# Mutating a nanobody against the flagellar export chaperone FliS

Target, FliS from Bacillaceae: MALNNAYQSYENNQVLYAKKEELPLLLYTGAIKFILQARMAMEKKDWQRANDRIQRAQKIVTELMVTLNMDIEISKSFIVLYDYMKEKLIEANIKKEEQLLVEVEKMLIELQDTWKEALKIVRPA

Starting nanobody: QVQLQESGGGLVQAGSSLRLACAATGSTGIILYMGWYRQAPGKQRGMVAIIAYRGSAIYADSVKGRFTISRDNAKNTVYLQMNSLKPEDTATYYCHAVEAPRGTSPLDFKDYWGQGTQVTVSS

Co-folded model of the target and the binder:
């Protein structure tokens, strides 16, 4: 989905280097979108679509992990957090348990909001 | 830059409560995350709880329901309320903070550690 397209657009434009700090926001937004789509699919008992949407969210969470600078200790905490999210996405898919998707969605929204605050404070004018 | 000062550790009986505090000074931007880690002798340092700027928190499974993390953003201070303490909670507890400094890229996060405070829970 949009992960590869957003990433390639980001790399192909020197102006987009000034937007590197927006990449996590794009990834959070995409993961949240896929989780919402998975929840809608579950409500319709469209398990094939729910599985597909959940797996796309898992790939975005993996990409968030790949973007981390592991020389910084907080990245170890983010790895733990993202691993927890992936476990809950897998569990939700196997057990057909929408409430686990809601839990992960809430966590991603809170991370998205925290990143938005960081961008407001540290962005060059 | 950011300095972290922990307080509240000590020696207590099993079943007791303690409240740890950690004040951050010297930030030029925003402290996005604050948290507590602990390390017992011979063990690796492990996450206990992390709290984001807006108050969302995660906990290690071993402390869920017993520990509560909170923060006061006006004071840049994080707290850990530790209830129903067990001997296995004995460790050095370290405060940790992640700053996004003003005037730099948020990709240049800095993390900082406190010196640690000892919590000893006797049976």

The site is largely helical. It combines hydrophobic FliS residues, including Phe78, Leu81, Trp115 and Ala118, with acidic ones such as Glu110, Asp113 and Glu117. Numbering is sequential along each chain and follows no antibody scheme. All structures and outcomes here are computed, with no binding measured.

## Round 1: L32G and P101L

L32G with P101L is predicted to impair binding, so the starting design stays. Binder Leu32 in CDR1 rests against FliS Thr114 and Ala118, while Pro101 in CDR3 only grazes FliS Val122. The mutant cannot be placed reliably. Glycine removes the packing side chain, a plausible cost, though replacing proline may also loosen CDR3.

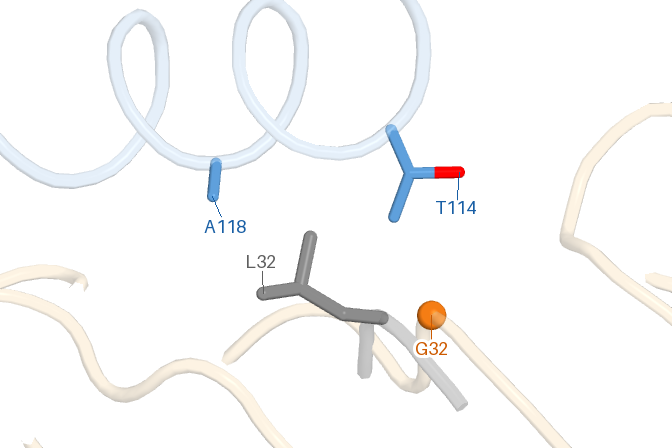
L32G beside FliS Thr114 and Ala118, with the old side chain gray, the new residue orange and target residues blue. Only one of the repeated predictions is pictured each time, with dashes for its possible hydrogen bonds; a bond that most other predictions lack is treated as absent in the text.

## Round 2: G29A, Y33V and I58Y

G29A, Y33V and I58Y together rank lower. Binder Gly29 skims FliS Ile121, Tyr33 lies against FliS Ile74, Phe78, Leu111 and Thr114, and Ile58 meets FliS Leu81. No dependable complex emerges. Valine shortens the reach of position 33 and tyrosine may crowd position 58, but their effects cannot be separated.

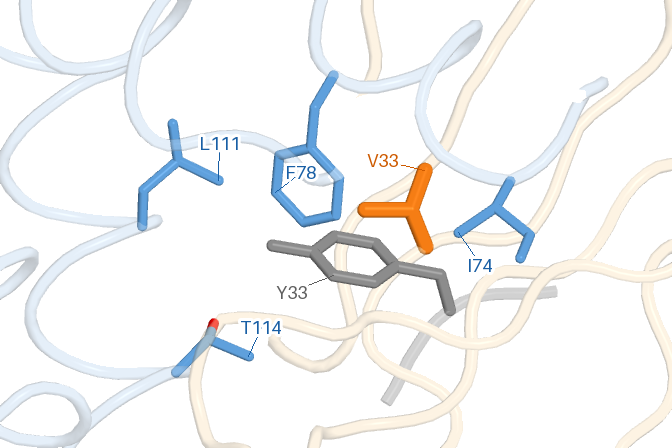
Y33V with FliS Ile74, Phe78, Leu111 and Thr114.

## Round 3: S56Y, P101W and D111H

The calculation strongly disfavors S56Y, P101W and D111H. Binder Ser56 hydrogen-bonds to FliS Glu110, and Asp111 to the backbone of FliS Glu73, while Pro101 is peripheral. The bulkier rings may disrupt these bonds, although the mutant's placement is too uncertain to tell.

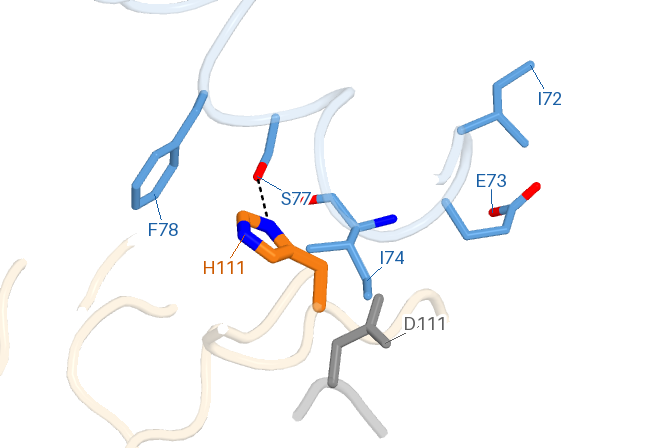
D111H near FliS Ile72, Glu73 and Ile74.

## Round 4: L107F and F109M

L107F with F109M is predicted to improve binding, and both are carried forward. Binder Phe107 keeps leucine's contacts with FliS Lys20, Glu21 and Trp115 and adds Pro24. At binder position 109, methionine touches FliS Ile72 where phenylalanine touches Trp115. A broader ring and a flexible neighbor may fill this surface better as a pair.

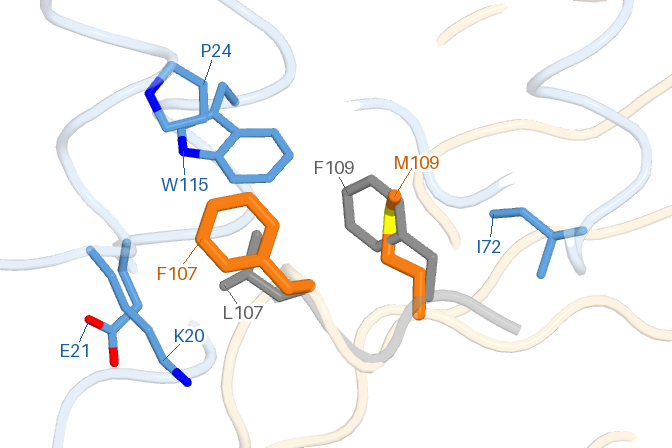
L107F and F109M with FliS Lys20, Glu21, Pro24, Ile72 and Trp115.

## Round 5: I30L and L32D

I30L with L32D ranks far below the best design so far. Binder Ile30 contacts FliS Glu117 and Ile121, and Leu32 covers FliS Thr114 and Ala118. The mutant finds no convincing orientation, perhaps because burying aspartate's charge against these uncharged residues is costly.

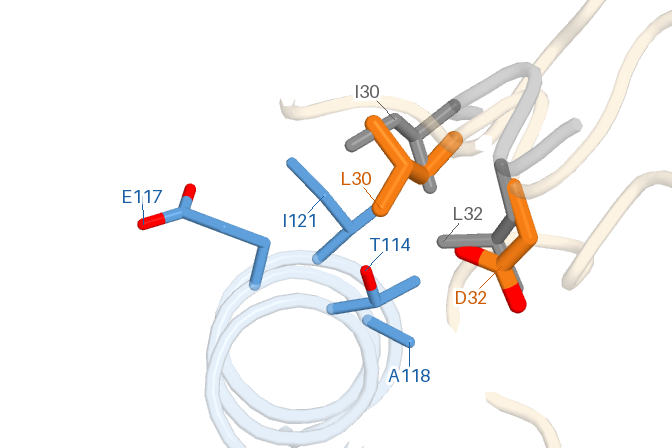
I30L and L32D beside FliS Thr114, Glu117, Ala118 and Ile121.

## Round 6: I30L, L32Y and Y53R

The predicted effect of I30L, L32Y and Y53R is positive, and all three are kept. The nanobody shifts, and its Leu30 trades FliS Ile121 for Thr114 and Ala118 while retaining Glu117. Binder Tyr32 adds FliS Trp115 to leucine's contacts. Binder Arg53 replaces tyrosine's packing against FliS Glu117 with a salt bridge to Asp113 and a contact with Thr114.

Elsewhere, the binder gains contacts with FliS Val80 and Leu81 and loses some with Glu73, Ile74 and Thr114. Aromatic packing and charge complementarity may both contribute.

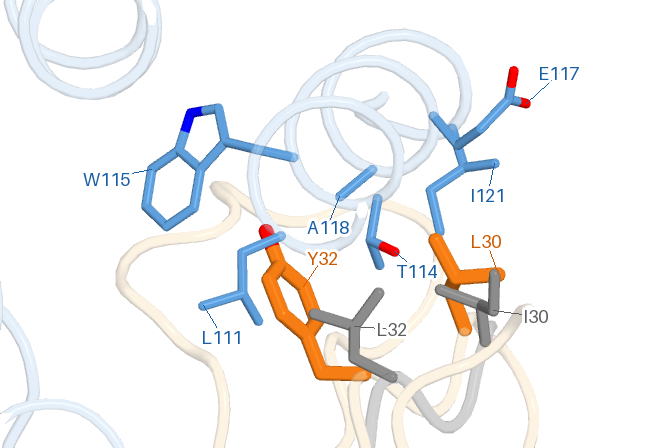
L32Y and I30L near FliS Thr114, Trp115, Glu117 and Ala118, with the old binder laid onto the new pose.

## Round 7: Y32N, A52S and M109Y

Y32N, A52S and M109Y are predicted to be highly deleterious. In the best design so far, Tyr32 and Met109 both touch FliS Trp115, Met109 also reaches FliS Ile72 and Phe78, and Ala52 meets FliS Met107 and Glu110. The mutant has no reliable model. Lost ring packing at 32, added polarity at 52 or crowding at 109 could each matter.

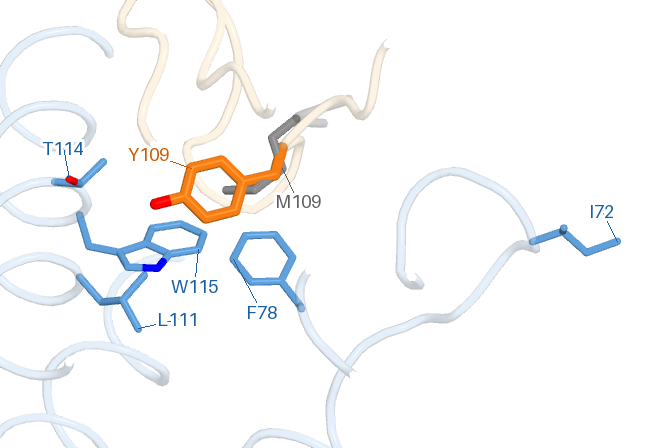
M109Y with FliS Ile72, Phe78 and Trp115.

## Round 8: Y32H and D111F

Y32H with D111F ranks far lower. Binder Tyr32 spans FliS Thr114, Trp115 and Ala118, and Asp111 now hydrogen-bonds to FliS Ser75. Histidine offers a smaller, more polar ring, and phenylalanine's side chain cannot make that bond. Either might explain why the mutant lacks a well-defined position.

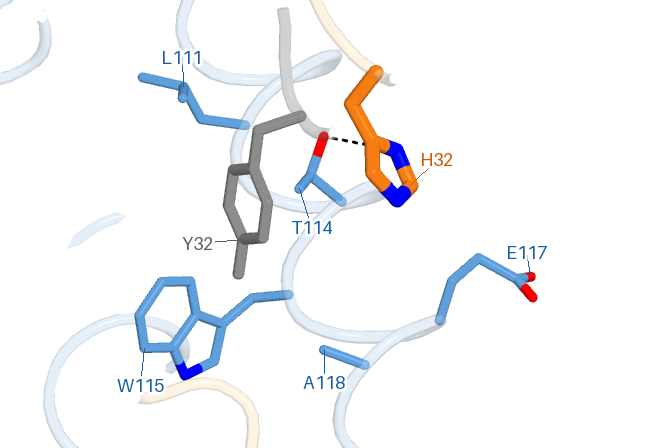
Y32H beside FliS Thr114, Trp115 and Ala118.

## Round 9: R53Y

The reversion R53Y is predicted to impair binding severely. Tyrosine returns to FliS Glu117, giving up the salt bridge to Asp113 and the contact with Thr114. Binder Leu30, Tyr32 and Ala52 also lose contacts, with FliS Thr114, Trp115 and Met107 respectively. This single mutation shows that arginine is favored over tyrosine here, possibly because the ring unseats its neighbors.

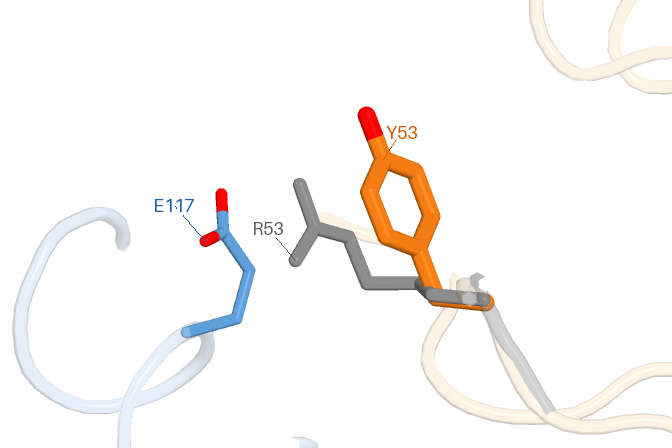
R53Y with FliS Glu117, with the old binder laid onto the new pose.

## Round 10: Y32E and R53E

Y32E with R53E has a large negative predicted effect. Binder Glu32 hydrogen-bonds to FliS Thr114 but lacks tyrosine's contacts with Trp115 and Ala118. Binder Glu53 loses the salt bridge and finds no stable partner, and Leu30 loses its packing despite gains elsewhere. Repulsion from FliS Asp113 and Glu117 is a likely contributor.

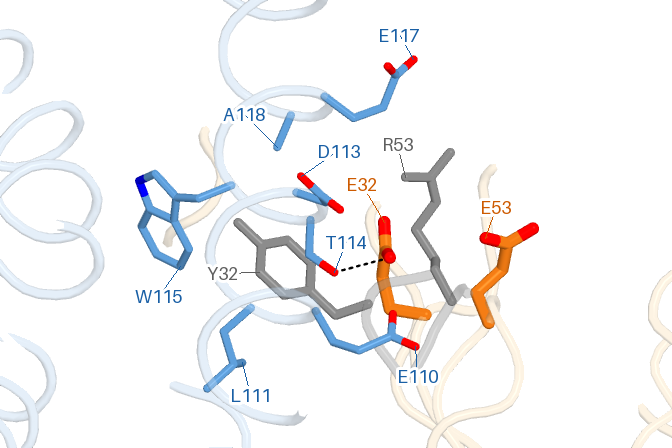
Y32E and R53E near FliS Asp113, Thr114, Trp115 and Glu117.

## Round 11: S56Y, V98F and P106V

S56Y, V98F and P106V are strongly disfavored by the calculation. Binder Tyr56 exchanges serine's hydrogen bonds with FliS Glu110 for one to the Glu103 backbone, lying against Lys106 and Met107. Binder Phe98 keeps FliS Phe78 and adds Ser75, while Val106 swaps FliS Ala118 for Glu21. The new contacts may not compensate for losing the Glu110 bonds or proline's rigidity.

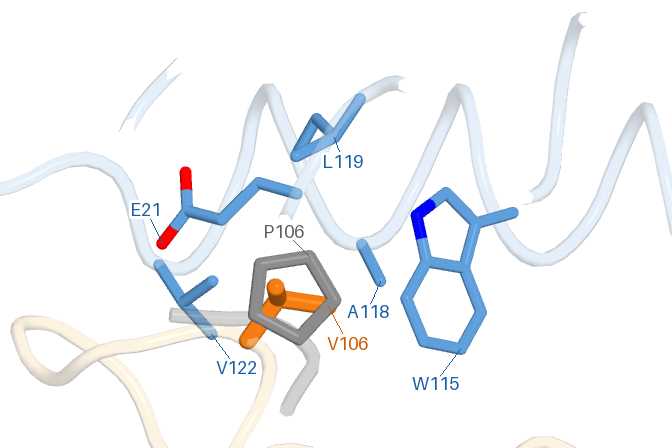
P106V with FliS Glu21, Trp115, Ala118, Leu119 and Val122.

## Round 12: R102L

R102L is predicted to be neutral and is not kept. Binder Leu102 settles against FliS Ile121, which arginine only brushes, and contacts around FliS Ser77 and Phe78 rearrange. The extra hydrophobic contact brings no evident net benefit.

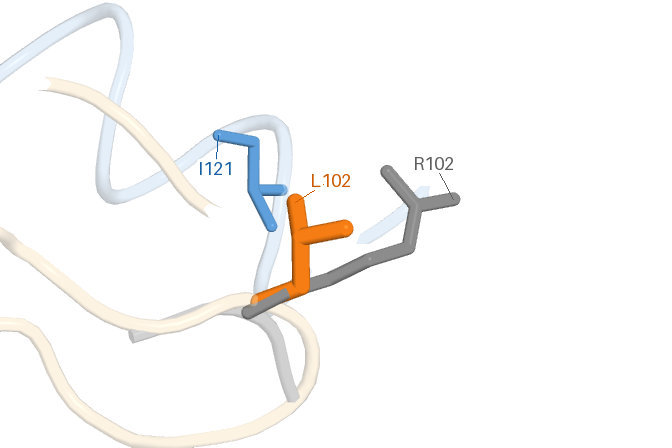
R102L beside FliS Ile121.

## Round 13: F107M

F107M alone ranks far lower. Binder Phe107 nestles among FliS Lys20, Glu21, Pro24, Thr67, Leu68, Asp71, Ile72 and Trp115. With methionine, no trustworthy complex is found. A slender, flexible chain probably fills this pocket less well than a rigid ring.

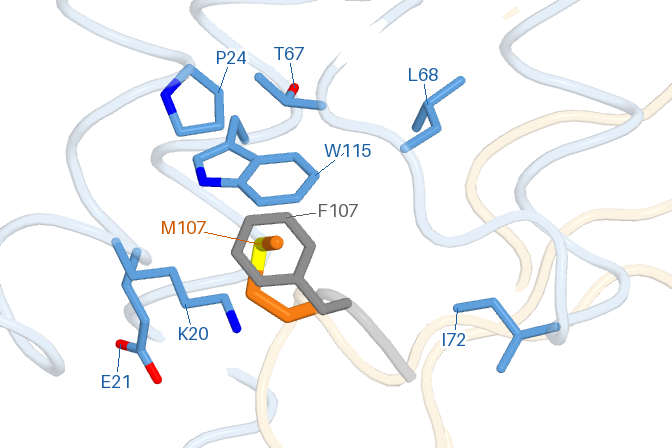
F107M among FliS Lys20, Glu21, Pro24, Thr67, Leu68, Ile72 and Trp115.

## Round 14: R53Y and A57I

R53Y with A57I is predicted to be strongly deleterious. Binder Tyr53 loses the bridge to FliS Asp113 and merely skims Glu110 and Thr114. Binder Ala57 has a marginal contact with FliS Met107, and isoleucine makes no lasting one. Binder Leu30 and Ala52 again lose packing, so R53Y could account for the result, as in round 9.

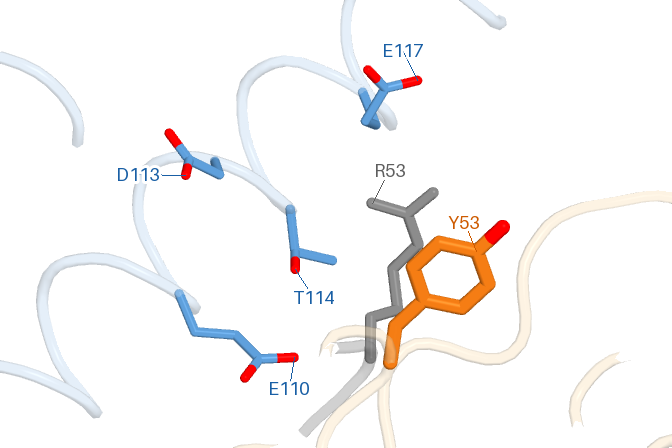
R53Y near FliS Glu110, Asp113, Thr114 and Glu117.

## Round 15: Y33Q

Y33Q is predicted to be beneficial and joins the best design so far. Binder Tyr33 hydrogen-bonds to the FliS Phe78 backbone and contacts Leu81 and Leu111, whereas glutamine bonds to the Ser77 backbone. Binder Ile50 gains FliS Val80 and Arg53 forms a salt bridge with FliS Glu117, although binder Leu30 and Ala52 lose contacts. The slimmer side chain may let the interface settle while still supplying a hydrogen bond.

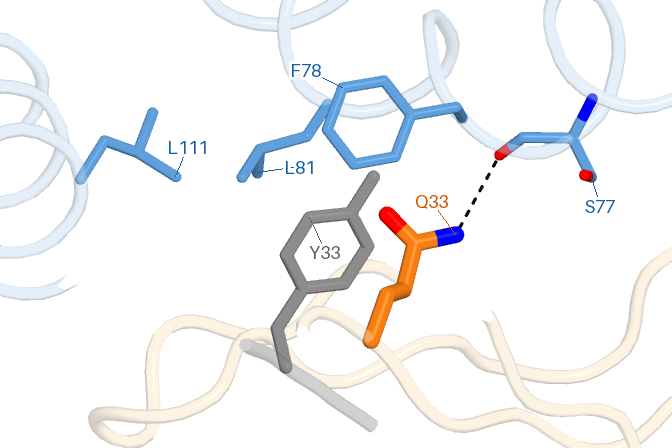
Y33Q with FliS Ser77, Phe78, Leu81 and Leu111.

## Round 16: L30H and G103L

L30H with G103L is predicted to impair binding greatly. Binder Leu30 rests on FliS Glu117 and Ala118, and Gly103 shares a backbone hydrogen bond with FliS Val122. The mutant's placement is unresolved. Leucine may prevent a backbone shape that glycine allows, and histidine may pack poorly at position 30.

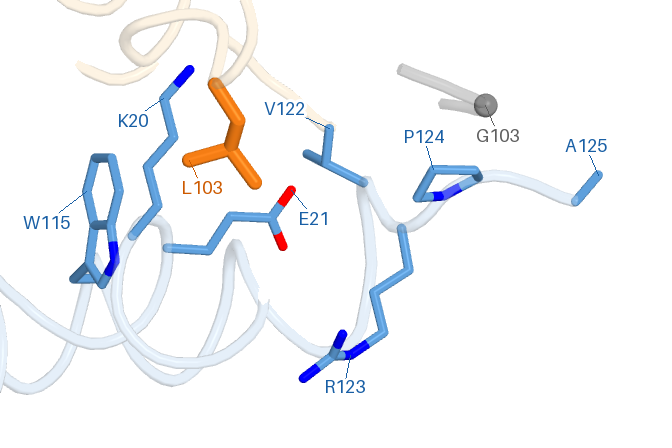
G103L near FliS Val122, Arg123 and Pro124, with the variant laid onto the earlier design's pose.

## Round 17: R53N

R53N ranks about level, so arginine stays. Binder Asn53 retains FliS Thr114 but loses the packing and salt bridge with Glu117, while binder Phe107 gains FliS Met70. A positive charge at 53 thus appears dispensable in this design, suggesting that tyrosine's earlier penalty involves its shape.

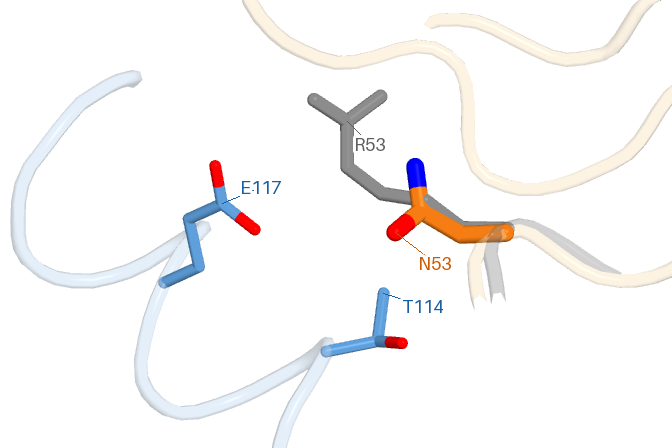
R53N beside FliS Thr114 and Glu117.

## Round 18: L30Y and R53S

The calculation disfavors L30Y with R53S. Binder Tyr30 adds contacts with FliS Thr114 and Ile121 and a hydrogen bond to Glu117. Binder Ser53 hydrogen-bonds to FliS Thr114 but lacks the salt bridge. Binder Arg54 and Pro106 lose FliS Asp113 and Val122 respectively, so local gains may come at the expense of the wider fit.

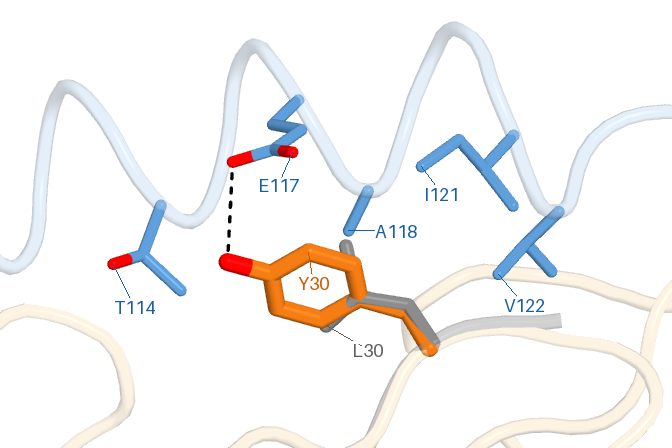
L30Y with FliS Thr114, Glu117, Ala118 and Ile121.

## Final design: I30L, L32Y, Y33Q, Y53R, L107F and F109M

The best design overall comes from round 15 and includes the mutations of rounds 4 and 6. It ranks far higher than the start, and its interface is modeled with confidence.

Final sequence: QVQLQESGGGLVQAGSSLRLACAATGSTGLIYQMGWYRQAPGKQRGMVAIIARRGSAIYADSVKGRFTISRDNAKNTVYLQMNSLKPEDTATYYCHAVEAPRGTSPFDMKDYWGQGTQVTVSS

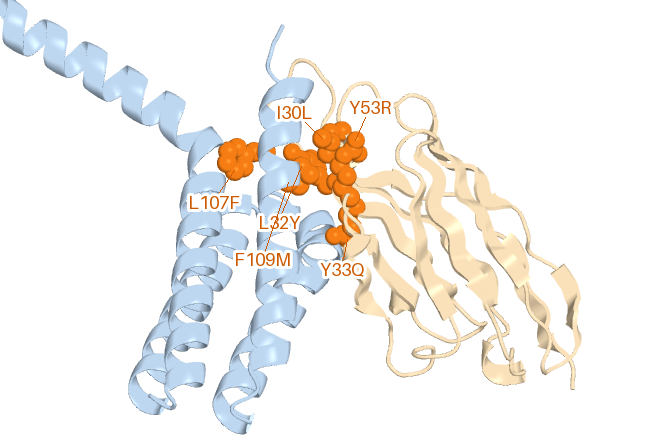
The final complex, with FliS pale blue, the nanobody pale orange and side chains that differ from the start as orange spheres.

## What FliS wants from a binder

The predictions favor hydrophobic packing around FliS Trp115, supplied by binder Tyr32, Pro106, Phe107 and Met109. The ring at 107 has the most direct support, as the others change only in combinations. Binder Leu30 covers FliS Ala118, and binder Ile50 and Ile58 cover FliS Val80 and Leu81.

Around this core, the favored design uses hydrogen bonds: Gln33 to the FliS Ser77 backbone, Ser56 to FliS Glu110, and Gly103 to the FliS Val122 backbone. Binder position 53 faces an acidic stretch and accepts arginine or asparagine.

The predictions argue directly against tyrosine at binder position 53 and methionine at 107. Combined mutations also caution against small or strongly polar residues at 32, acidic ones at 32 or 53, and bulky ones at 56, 103 or 111. Added contacts alone do not ensure better predicted binding.